Designing a nanobody against a plant L-dopachrome isomerase

The target is an L-dopachrome isomerase from a land plant, or possibly one domain of it: MPTLNLYTNVPVDTVVASDILKDATKAVAKIIGKPESYVMILLNGSVPIAFAGTEAPAAYGELISIGGLGPSVNGKLSSTIAEILETKLSIDCSRFYIKFYDVQRSFFGFNGSTF

The starting binder is a 125-residue nanobody: QVQLVESGGGLVQTGGSLRLSCAASGRTEDIWATGWFRQAPGKEREFVSSIILDVDITFYANSVKGRFTISRDNAKNTVYLQMNSLKAEDTAVYYCAAFKFGRSRLYRPDRYDYWGQGTQVTVSS

Modelled complex:
Amino acid sequence: MPTLNLYTNVPVDTVVASDILKDATKAVAKIIGKPESYVMILLNGSVPIAFAGTEAPAAYGELISIGGLGPSVNGKLSSTIAEILETKLSIDCSRFYIKFYDVQRSFFGFNGSTF
Amino acid sequence: QVQLVESGGGLVQTGGSLRLSCAASGRTEDIWATGWFRQAPGKEREFVSSIILDVDITFYANSVKGRFTISRDNAKNTVYLQMNSLKAEDTAVYYCAAFKFGRSRLYRPDRYDYWGQGTQVTVSS
Repeated sequence: MPTLNLYTNVPVDTVVASDILKDATKAVAKIIGKPESYVMILLNGSVPIAFAGTEAPAAYGELISIGGLGPSVNGKLSSTIAEILETKLSIDCSRFYIKFYDVQRSFFGFNGSTF
Repeated sequence: QVQLVESGGGLVQTGGSLRLSCAASGRTEDIWATGWFRQAPGKEREFVSSIILDVDITFYANSVKGRFTISRDNAKNTVYLQMNSLKAEDTAVYYCAAFKFGRSRLYRPDRYDYWGQGTQVTVSS
């Protein structure tokens, strides 16, 4: 159920995307404390983004989870995802926003129902 | 506080291998990441590799990618740098470094709060 949705204006080739998806899955699962089998990572490259009035490399993320979030966990997620993006895509961490959503089971659909 | 002690340096022939160890002691449960840096005479300290301990995600400088491997042992207090296919340009003092919580740009030395004393690696033909 943890879902990380990432957007960037940087083009992302297939090999780099696979690396990011793999590392992000491991990071989200471990930091939140949920099985990798429940983690979904979306990576959207080449999306027009302006930040601070420029189109220099940037990214935006949303992380949705049924519990497991809090100030300490969120800090670890923010810094880890930022490092992955900077290392793999050369996106400076000062040009990356991520928002965290703690949702109730009944507001998250899966397998034709809710959790 | 955290104390870091490197070991495993030495003299080795080109193409050889060494394994460096970084043993941490003190309040080690707060360490977020451990990195390896190196410094040749007259040069700035440069990034080699780092690992985010909780998640075991690793990063490498381009100059060592494919030749060096950073890892940690299950005891969580020791980080290793396996150095294979060594070249003369790998000659340097190698330092391990660590920091707690919430920082990006792990390739920058100024992100690290704790440093070891360094271990010499010399690669000769």

The site consists mainly of two helical stretches of the target. One includes Asp23, Lys26, Ala27, Lys30 and Ile31. The other runs from Gly75 to Lys88, with Asp92 and the loop residue Cys93 nearby. At the start, the binder's CDR2 loop touches both stretches, Trp32 of CDR1 rests on the second, and CDR3 meets the target between Ser79 and Cys93. Residues are numbered sequentially along each chain, not by an antibody scheme.

Every structure and every binding outcome described here comes from computation, not from experiment. Each round mutates the working design, meaning the best binder so far, and is judged against it.

Round 1. Trp32 to Tyr in CDR1, together with Ile52 to Leu in CDR2, is predicted to weaken binding. In the starting design, Trp32 lies against target Lys76 and Thr80, while Ile52 only grazes Thr80. The variant cannot be placed reliably on the target, so there are no new contacts to compare, and neither mutation can be singled out. The starting design stays.

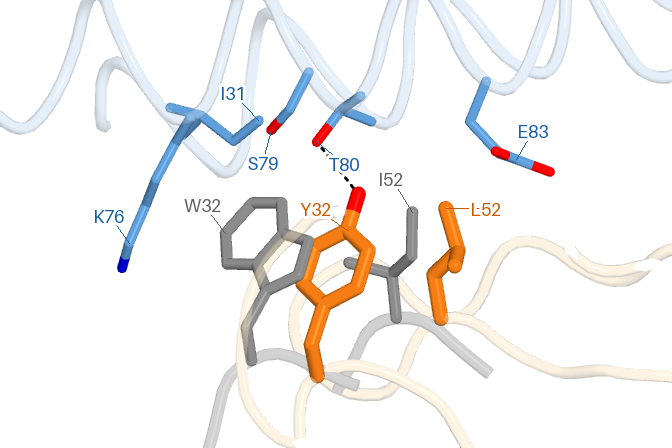
Trp32 to Tyr and Ile52 to Leu near target Lys76 and Thr80, with old side chains in gray, new ones in orange and target residues in blue. Dashes in these pictures mark polar contacts in a single prediction; only those that persist from model to model count as bonds in the text.

Round 2. With Asp54 to Met in CDR2, the modelled interface improves. The aspartate forms a salt bridge with target Lys76, whereas methionine lies against Lys30 and Ile31. The binder's Phe101 also gains contact with target Gly75 and Lys76. An exposed salt bridge is often worth little because water competes for both charges, so the added nonpolar contact plausibly outweighs its loss. Met54 joins the working design.

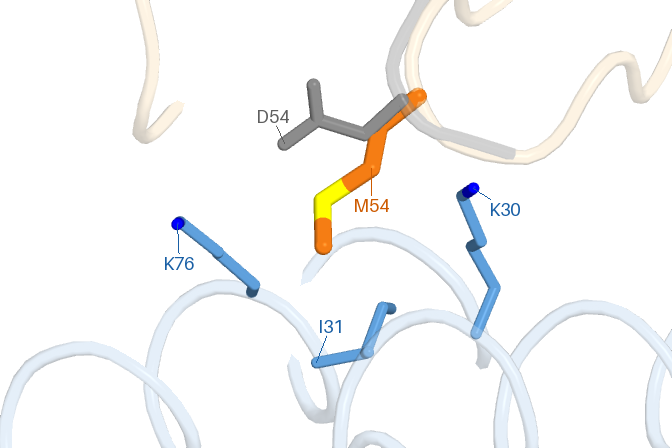
Asp54 to Met, with target Lys30, Ile31 and Lys76.

Round 3. Ile52 to Val makes the modelled interface deteriorate. Valine is one carbon smaller and loses even the light touch that isoleucine has on target Thr80. The binder's Ile57 picks up target Lys26, without rescuing the result. So faint a contact explains little, and Ile52 may also support the shape of CDR2. It is retained.

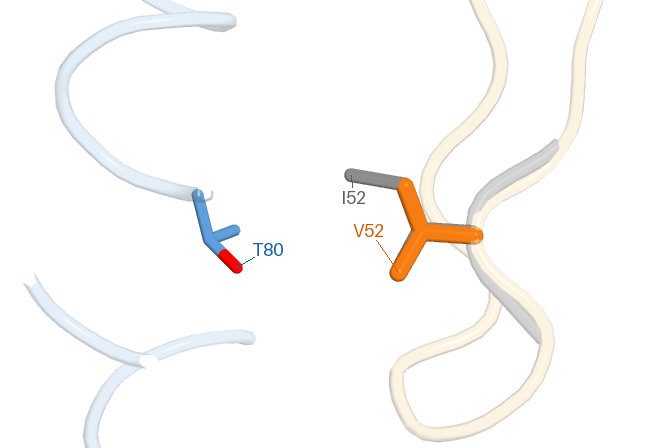
Ile52 to Val, beside target Thr80.

Round 4. Changing Met54 to Val is predicted to weaken binding. The short, branched valine merely brushes target Lys30 and no longer meets Ile31, and the binder's Phe101 loses its contacts with target Gly75 and Lys76. Both side chains are nonpolar, which suggests that this position also needs methionine's reach and flexibility. Met54 stays.

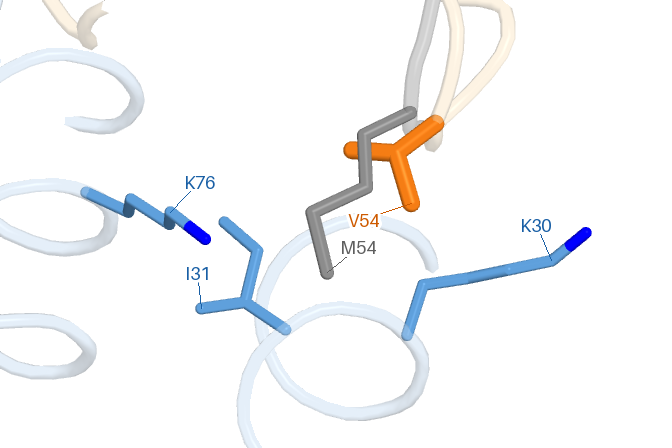
Met54 to Val, with target Lys30, Ile31 and Lys76.

Round 5. The next mutation is Leu106 to Ile in CDR3, and the modelled interface improves. Both residues lie against target Glu83 and hydrogen-bond to it through the backbone, so the contacts do not explain the gain. Isoleucine branches closer to the main chain and may steady the loop or fit more snugly. Ile106 is carried forward.

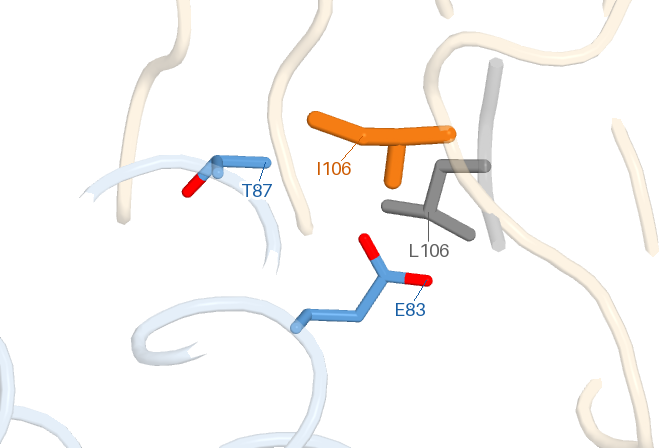
Leu106 to Ile, with target Glu83 and Thr87.

Round 6. Val55 to Ile in CDR2, combined with Ile106 to Val, is predicted to weaken binding greatly. Ile55 keeps valine's contacts with target Ala27, Lys30 and Ile31 and extends to Thr80. Val106 keeps the same interactions with target Glu83 as isoleucine. Crowding at position 55, between the two helical stretches, is a possible cause, but this pair cannot separate it from the loss of a carbon at 106. Neither mutation is kept.

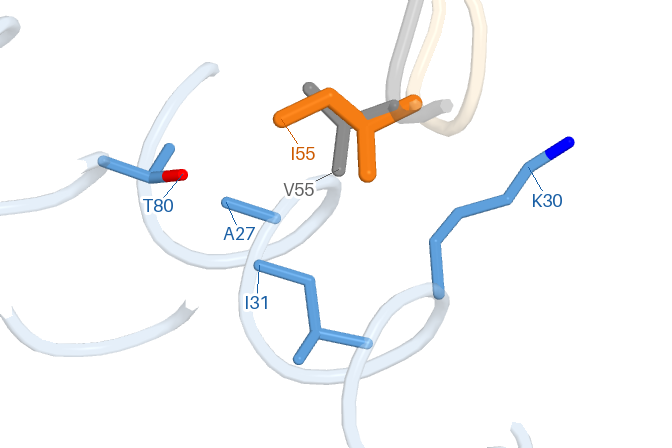
Val55 to Ile, among target Ala27, Lys30, Ile31 and Thr80.

Round 7. When Ser104 to Val and Arg105 to Gly are made together in CDR3, the modelled interface improves. Ser104 by now only skims target Glu83, whereas valine nestles against Ser79, Ala82, Glu83 and Cys93. Gly105 gives up arginine's salt bridges with target Glu86 and Asp92 but makes a backbone hydrogen bond to Glu83. The binder's Tyr107 also gains contact with target Thr87. Close fit seems to count for more here than charge pairing, although the credit belongs to the pair. Both mutations enter the working design.

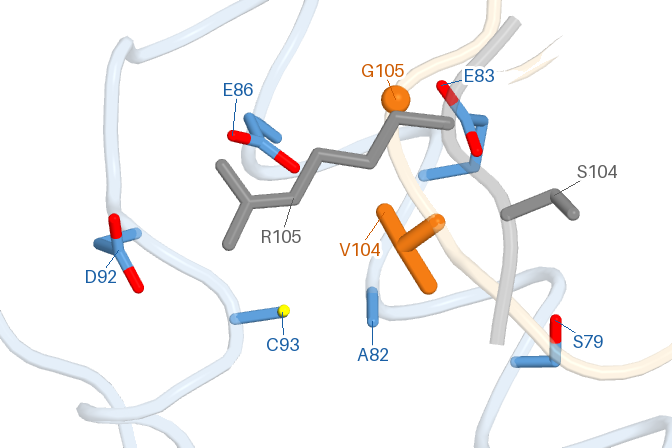
Ser104 to Val and Arg105 to Gly, with target Ser79, Ala82, Glu83, Glu86, Asp92 and Cys93.

Round 8. On its own, Val55 to Leu causes a large deterioration of the modelled interface. Like isoleucine in round 6, leucine keeps target Ala27, Lys30 and Ile31 and adds Thr80. Meanwhile the binder's Met54 loses a contact it has acquired with target Lys76. The likely reading is that valine already fills the space, and an extra carbon displaces its neighbors. Touching more of the target need not mean fitting it better. Val55 remains.

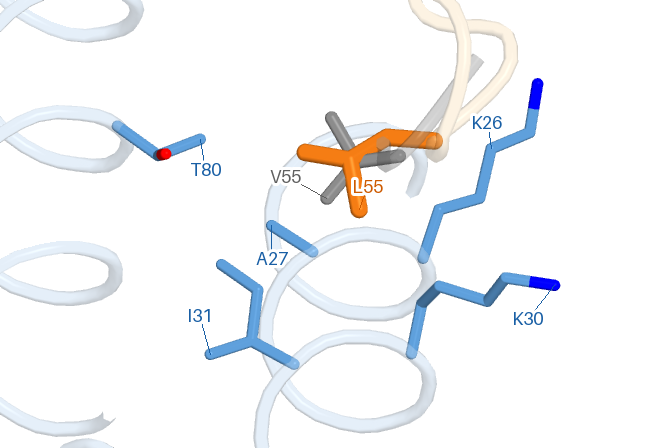
Val55 to Leu, among target Ala27, Lys30, Ile31 and Thr80.

Round 9. Asp56 to Gln in CDR2 leaves predicted binding essentially unchanged. In the working design, the aspartate has a salt bridge with target Lys30 and a backbone hydrogen bond to Lys26. Neutral glutamine loses the first and keeps the second, suggesting that this charge pair contributes little. With nothing gained, Asp56 stays.

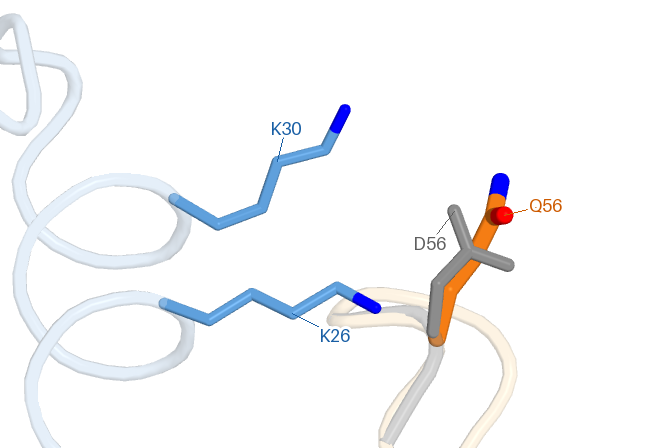
Asp56 to Gln, with target Lys26 and Lys30.

Round 10. Lys100 to Gly and Val104 to Ser, both in CDR3, are predicted to weaken binding sharply. Position 100 has no lasting target contact in either form. Ser104 still touches target Glu83 and hydrogen-bonds to Glu86, but abandons Ser79, Ala82 and Cys93, and the binder's Tyr107 slips off target Thr87. Lost nonpolar packing is a reasonable explanation, though glycine at 100 could also loosen the loop. Both mutations are discarded.

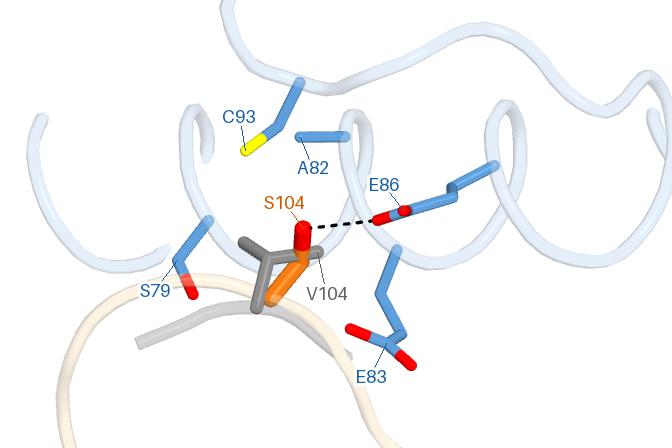
Val104 to Ser, with target Ser79, Ala82, Glu83, Glu86 and Cys93.

Round 11. With Gly105 to Ala, the modelled interface deteriorates. The backbone hydrogen bond to target Glu83 survives, so the contacts offer no explanation. With valine next door, the loop may need a backbone conformation that is easiest for glycine, or may have little room for a methyl group. Gly105 is retained.

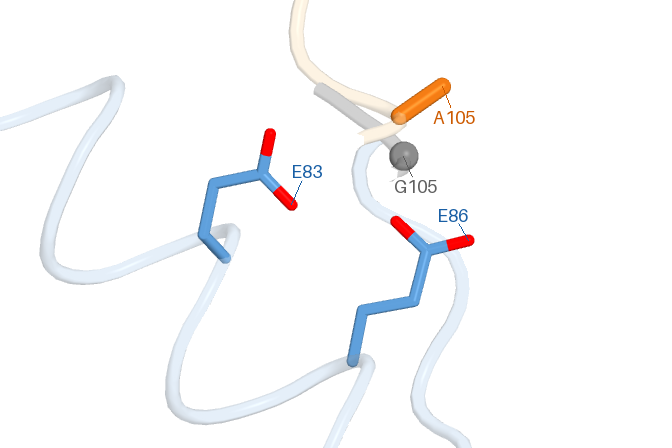
Gly105 to Ala, beside target Glu83 and Glu86.

Round 12. Ile52 to Thr, Phe101 to Ile and Gly105 to Ser together are predicted to weaken binding severely. In the working design, Ile52 now rests on target Glu83, Phe101 covers Gly75, Lys76 and Ser79, and Gly105 hydrogen-bonds to Glu83. The variant has no trustworthy docked position. Substitutions at 52 and 105 have already proved costly alone, so the result cannot tell us how much the Phe101 ring matters. None of the mutations is kept.

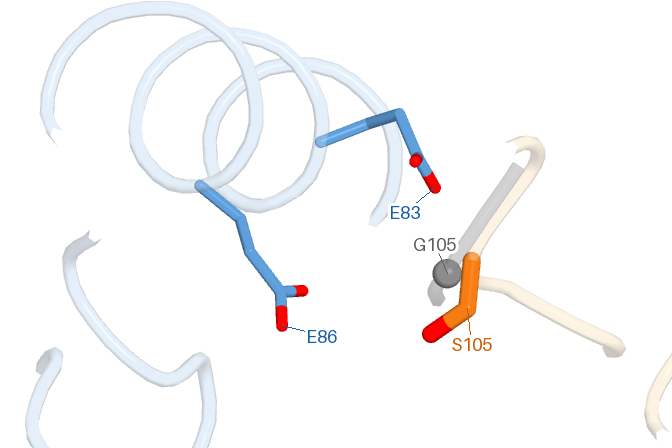
Gly105 to Ser, with the variant laid onto the working design's pose beside target Glu83 and Glu86.

Round 13. After Ile52 to His, the modelled interface deteriorates markedly. Histidine trades isoleucine's contact with target Glu83 for packing and a hydrogen bond at Thr80. Elsewhere, the binder's Ile57 leaves target Ala27, Phe101 leaves Ser79, and Tyr107 loses its hydrogen bond to Glu86. These scattered losses suggest that the polar ring shifts the way the binder sits, at a cost its new hydrogen bond cannot repay. Ile52 stays.

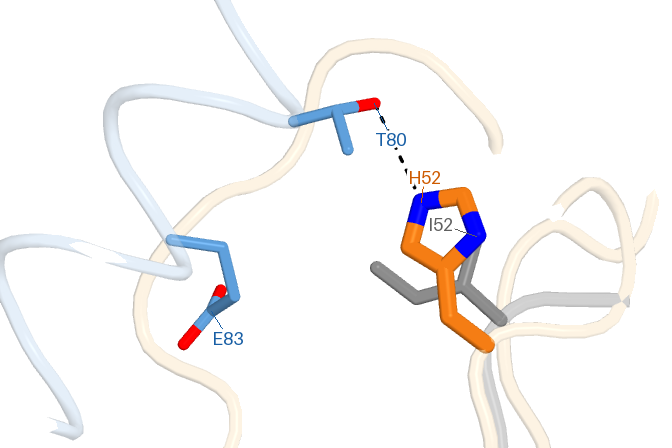
Ile52 to His, with target Thr80 and Glu83.

Round 14. Trp32 to Phe, Phe59 to Tyr and Tyr107 to Trp, one mutation in each CDR, bring a large predicted weakening of binding. Position 32 moves from target Lys76 to Ser79 and Thr80. Tyr59 keeps Thr87 but loses Glu83, and Trp107 holds none of tyrosine's contacts with Glu86 and Thr87. The binder's Val104 gains target Glu86, while Phe101 loses Gly75 and Ser79. Aromatic rings differ in size and polarity, and these swaps appear to disturb the fit, though no single one can be blamed. The working design is unchanged.

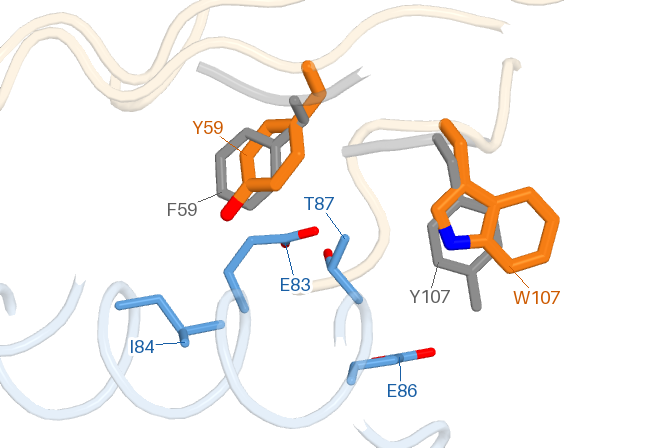
Phe59 to Tyr and Tyr107 to Trp, with target Glu83, Ile84, Glu86 and Thr87.

Round 15. Thr34 to Ile in CDR1, with Phe99 to Arg and Tyr107 to Ala in CDR3, is predicted to strengthen binding. Position 34 stays clear of the target. Arg99 just reaches target Glu83, where phenylalanine has no regular contact. Ala107 gives up tyrosine's hydrogen bond to target Glu86 and its packing against Glu86 and Thr87. The contacts do not account for the gain, which might reflect better loop support or a positive charge near an acidic surface. All three mutations are carried forward, with their separate contributions unknown.

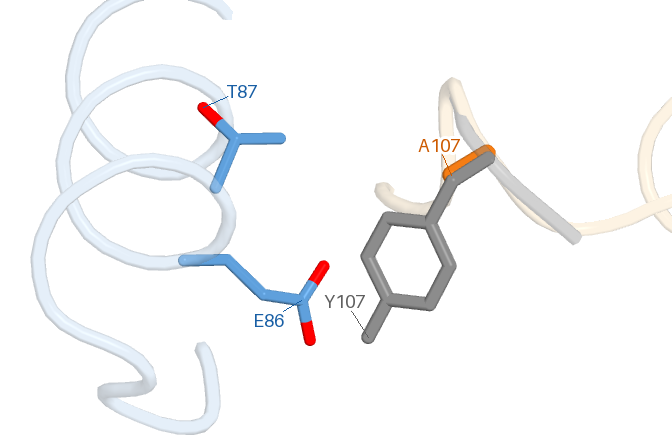
Tyr107 to Ala, with target Glu86 and Thr87.

Round 16. Ile52 to Leu returns, now with Phe59 to Val, and the modelled interface deteriorates. Leu52 lies against target Glu83, whereas isoleucine at this stage only grazes Thr80. Val59 keeps Thr87 but loses the ring's contact with Glu83. Among the other binder residues, Val55 gains target Thr80, Ile57 moves from Ala27 to Ile84, and Arg99 forms a salt bridge with Glu83. CDR2 seems to settle into a poorer fit, and either mutation could be responsible. Neither is adopted.

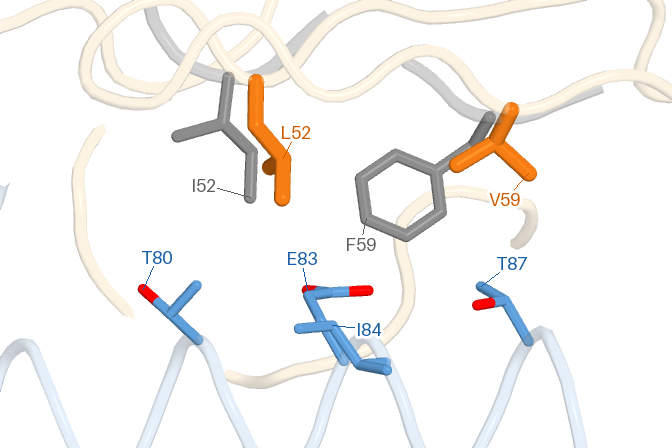
Phe59 to Val and Ile52 to Leu, with target Thr80, Glu83, Ile84 and Thr87.

Round 17. Val104 to Asn, Gly105 to Arg and Ile106 to His are predicted to weaken binding by a wide margin. Asn104 replaces valine's packing with hydrogen bonds to target Ser79. Arg105 forms a salt bridge with Asp92 but lacks glycine's backbone bond to Glu83. His106 hydrogen-bonds to Glu83 and Thr87 and leans on Thr87, losing isoleucine's packing and backbone bond at Glu83. The binder's Arg99 also pairs with that glutamate. Polar groups must shed water to bind, and together these apparently fail to make up for the compact fit they replace. The mutations are dropped.

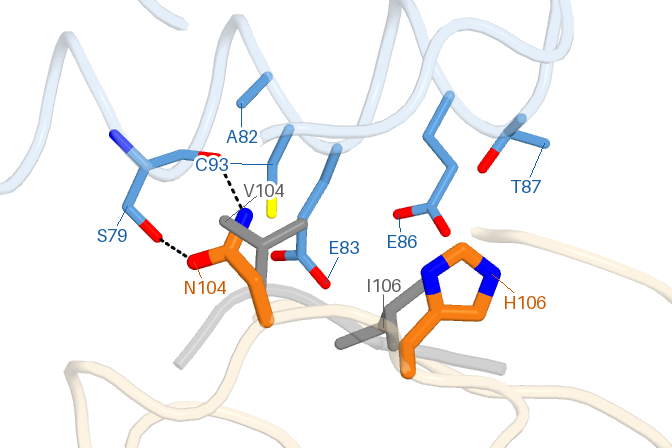
Val104 to Asn and Ile106 to His, with target Ser79, Ala82, Glu83, Glu86, Thr87 and Cys93.

The best design overall is the one from round 15. It carries Ile34, Met54, Arg99, Val104, Gly105, Ile106 and Ala107, has a confidently modelled interface, and is predicted to bind far better than the start.

Its sequence is: QVQLVESGGGLVQTGGSLRLSCAASGRTEDIWAIGWFRQAPGKEREFVSSIILMVDITFYANSVKGRFTISRDNAKNTVYLQMNSLKAEDTAVYYCAARKFGRVGIARPDRYDYWGQGTQVTVSS

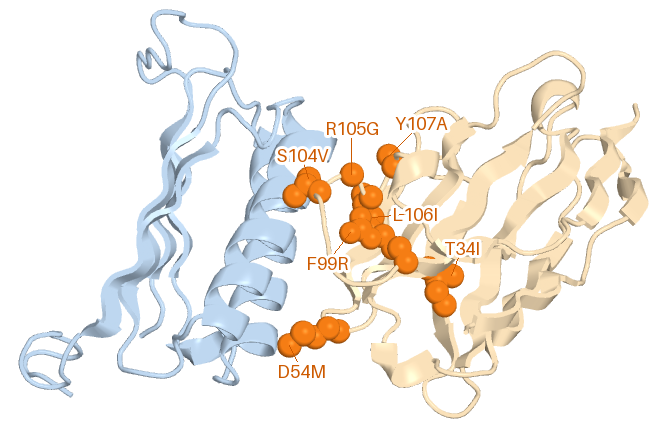
The final complex, with the target in pale blue, the binder in pale orange and the side chains that differ from the start as orange spheres.

On the target's first helical stretch, the predictions favor nonpolar side chains of well-matched size. The binder needs a long, flexible Met54 reaching target Ile31 and a small Val55 against Ala27, Lys30 and Ile31. Beside them, Ile57 covers target Asp23 and Ala27, and position 56 makes a backbone bond to Lys26 with either aspartate or glutamine.

On the second stretch, they favor a compact CDR3, with Val104 against target Ser79, Ala82, Glu83 and Cys93, glycine at 105, and isoleucine at 106. The last two hold target Glu83 through their backbone. The binder's Trp32, Phe59 and Phe101 supply aromatic contacts, though none is tested alone, and no replacement tried for Ile52 helps. Framework Lys65 ends up near the like charge of target Lys88, a possible repulsion that remains untested.

The predictions argue against enlarging Val55, shortening Met54 or adding a side chain at 105, and, less directly, against polar residues at 104 and 106. Although this site is rich in charged residues, the modelled binder gains more from close nonpolar fit and backbone hydrogen bonds than from additional salt bridges.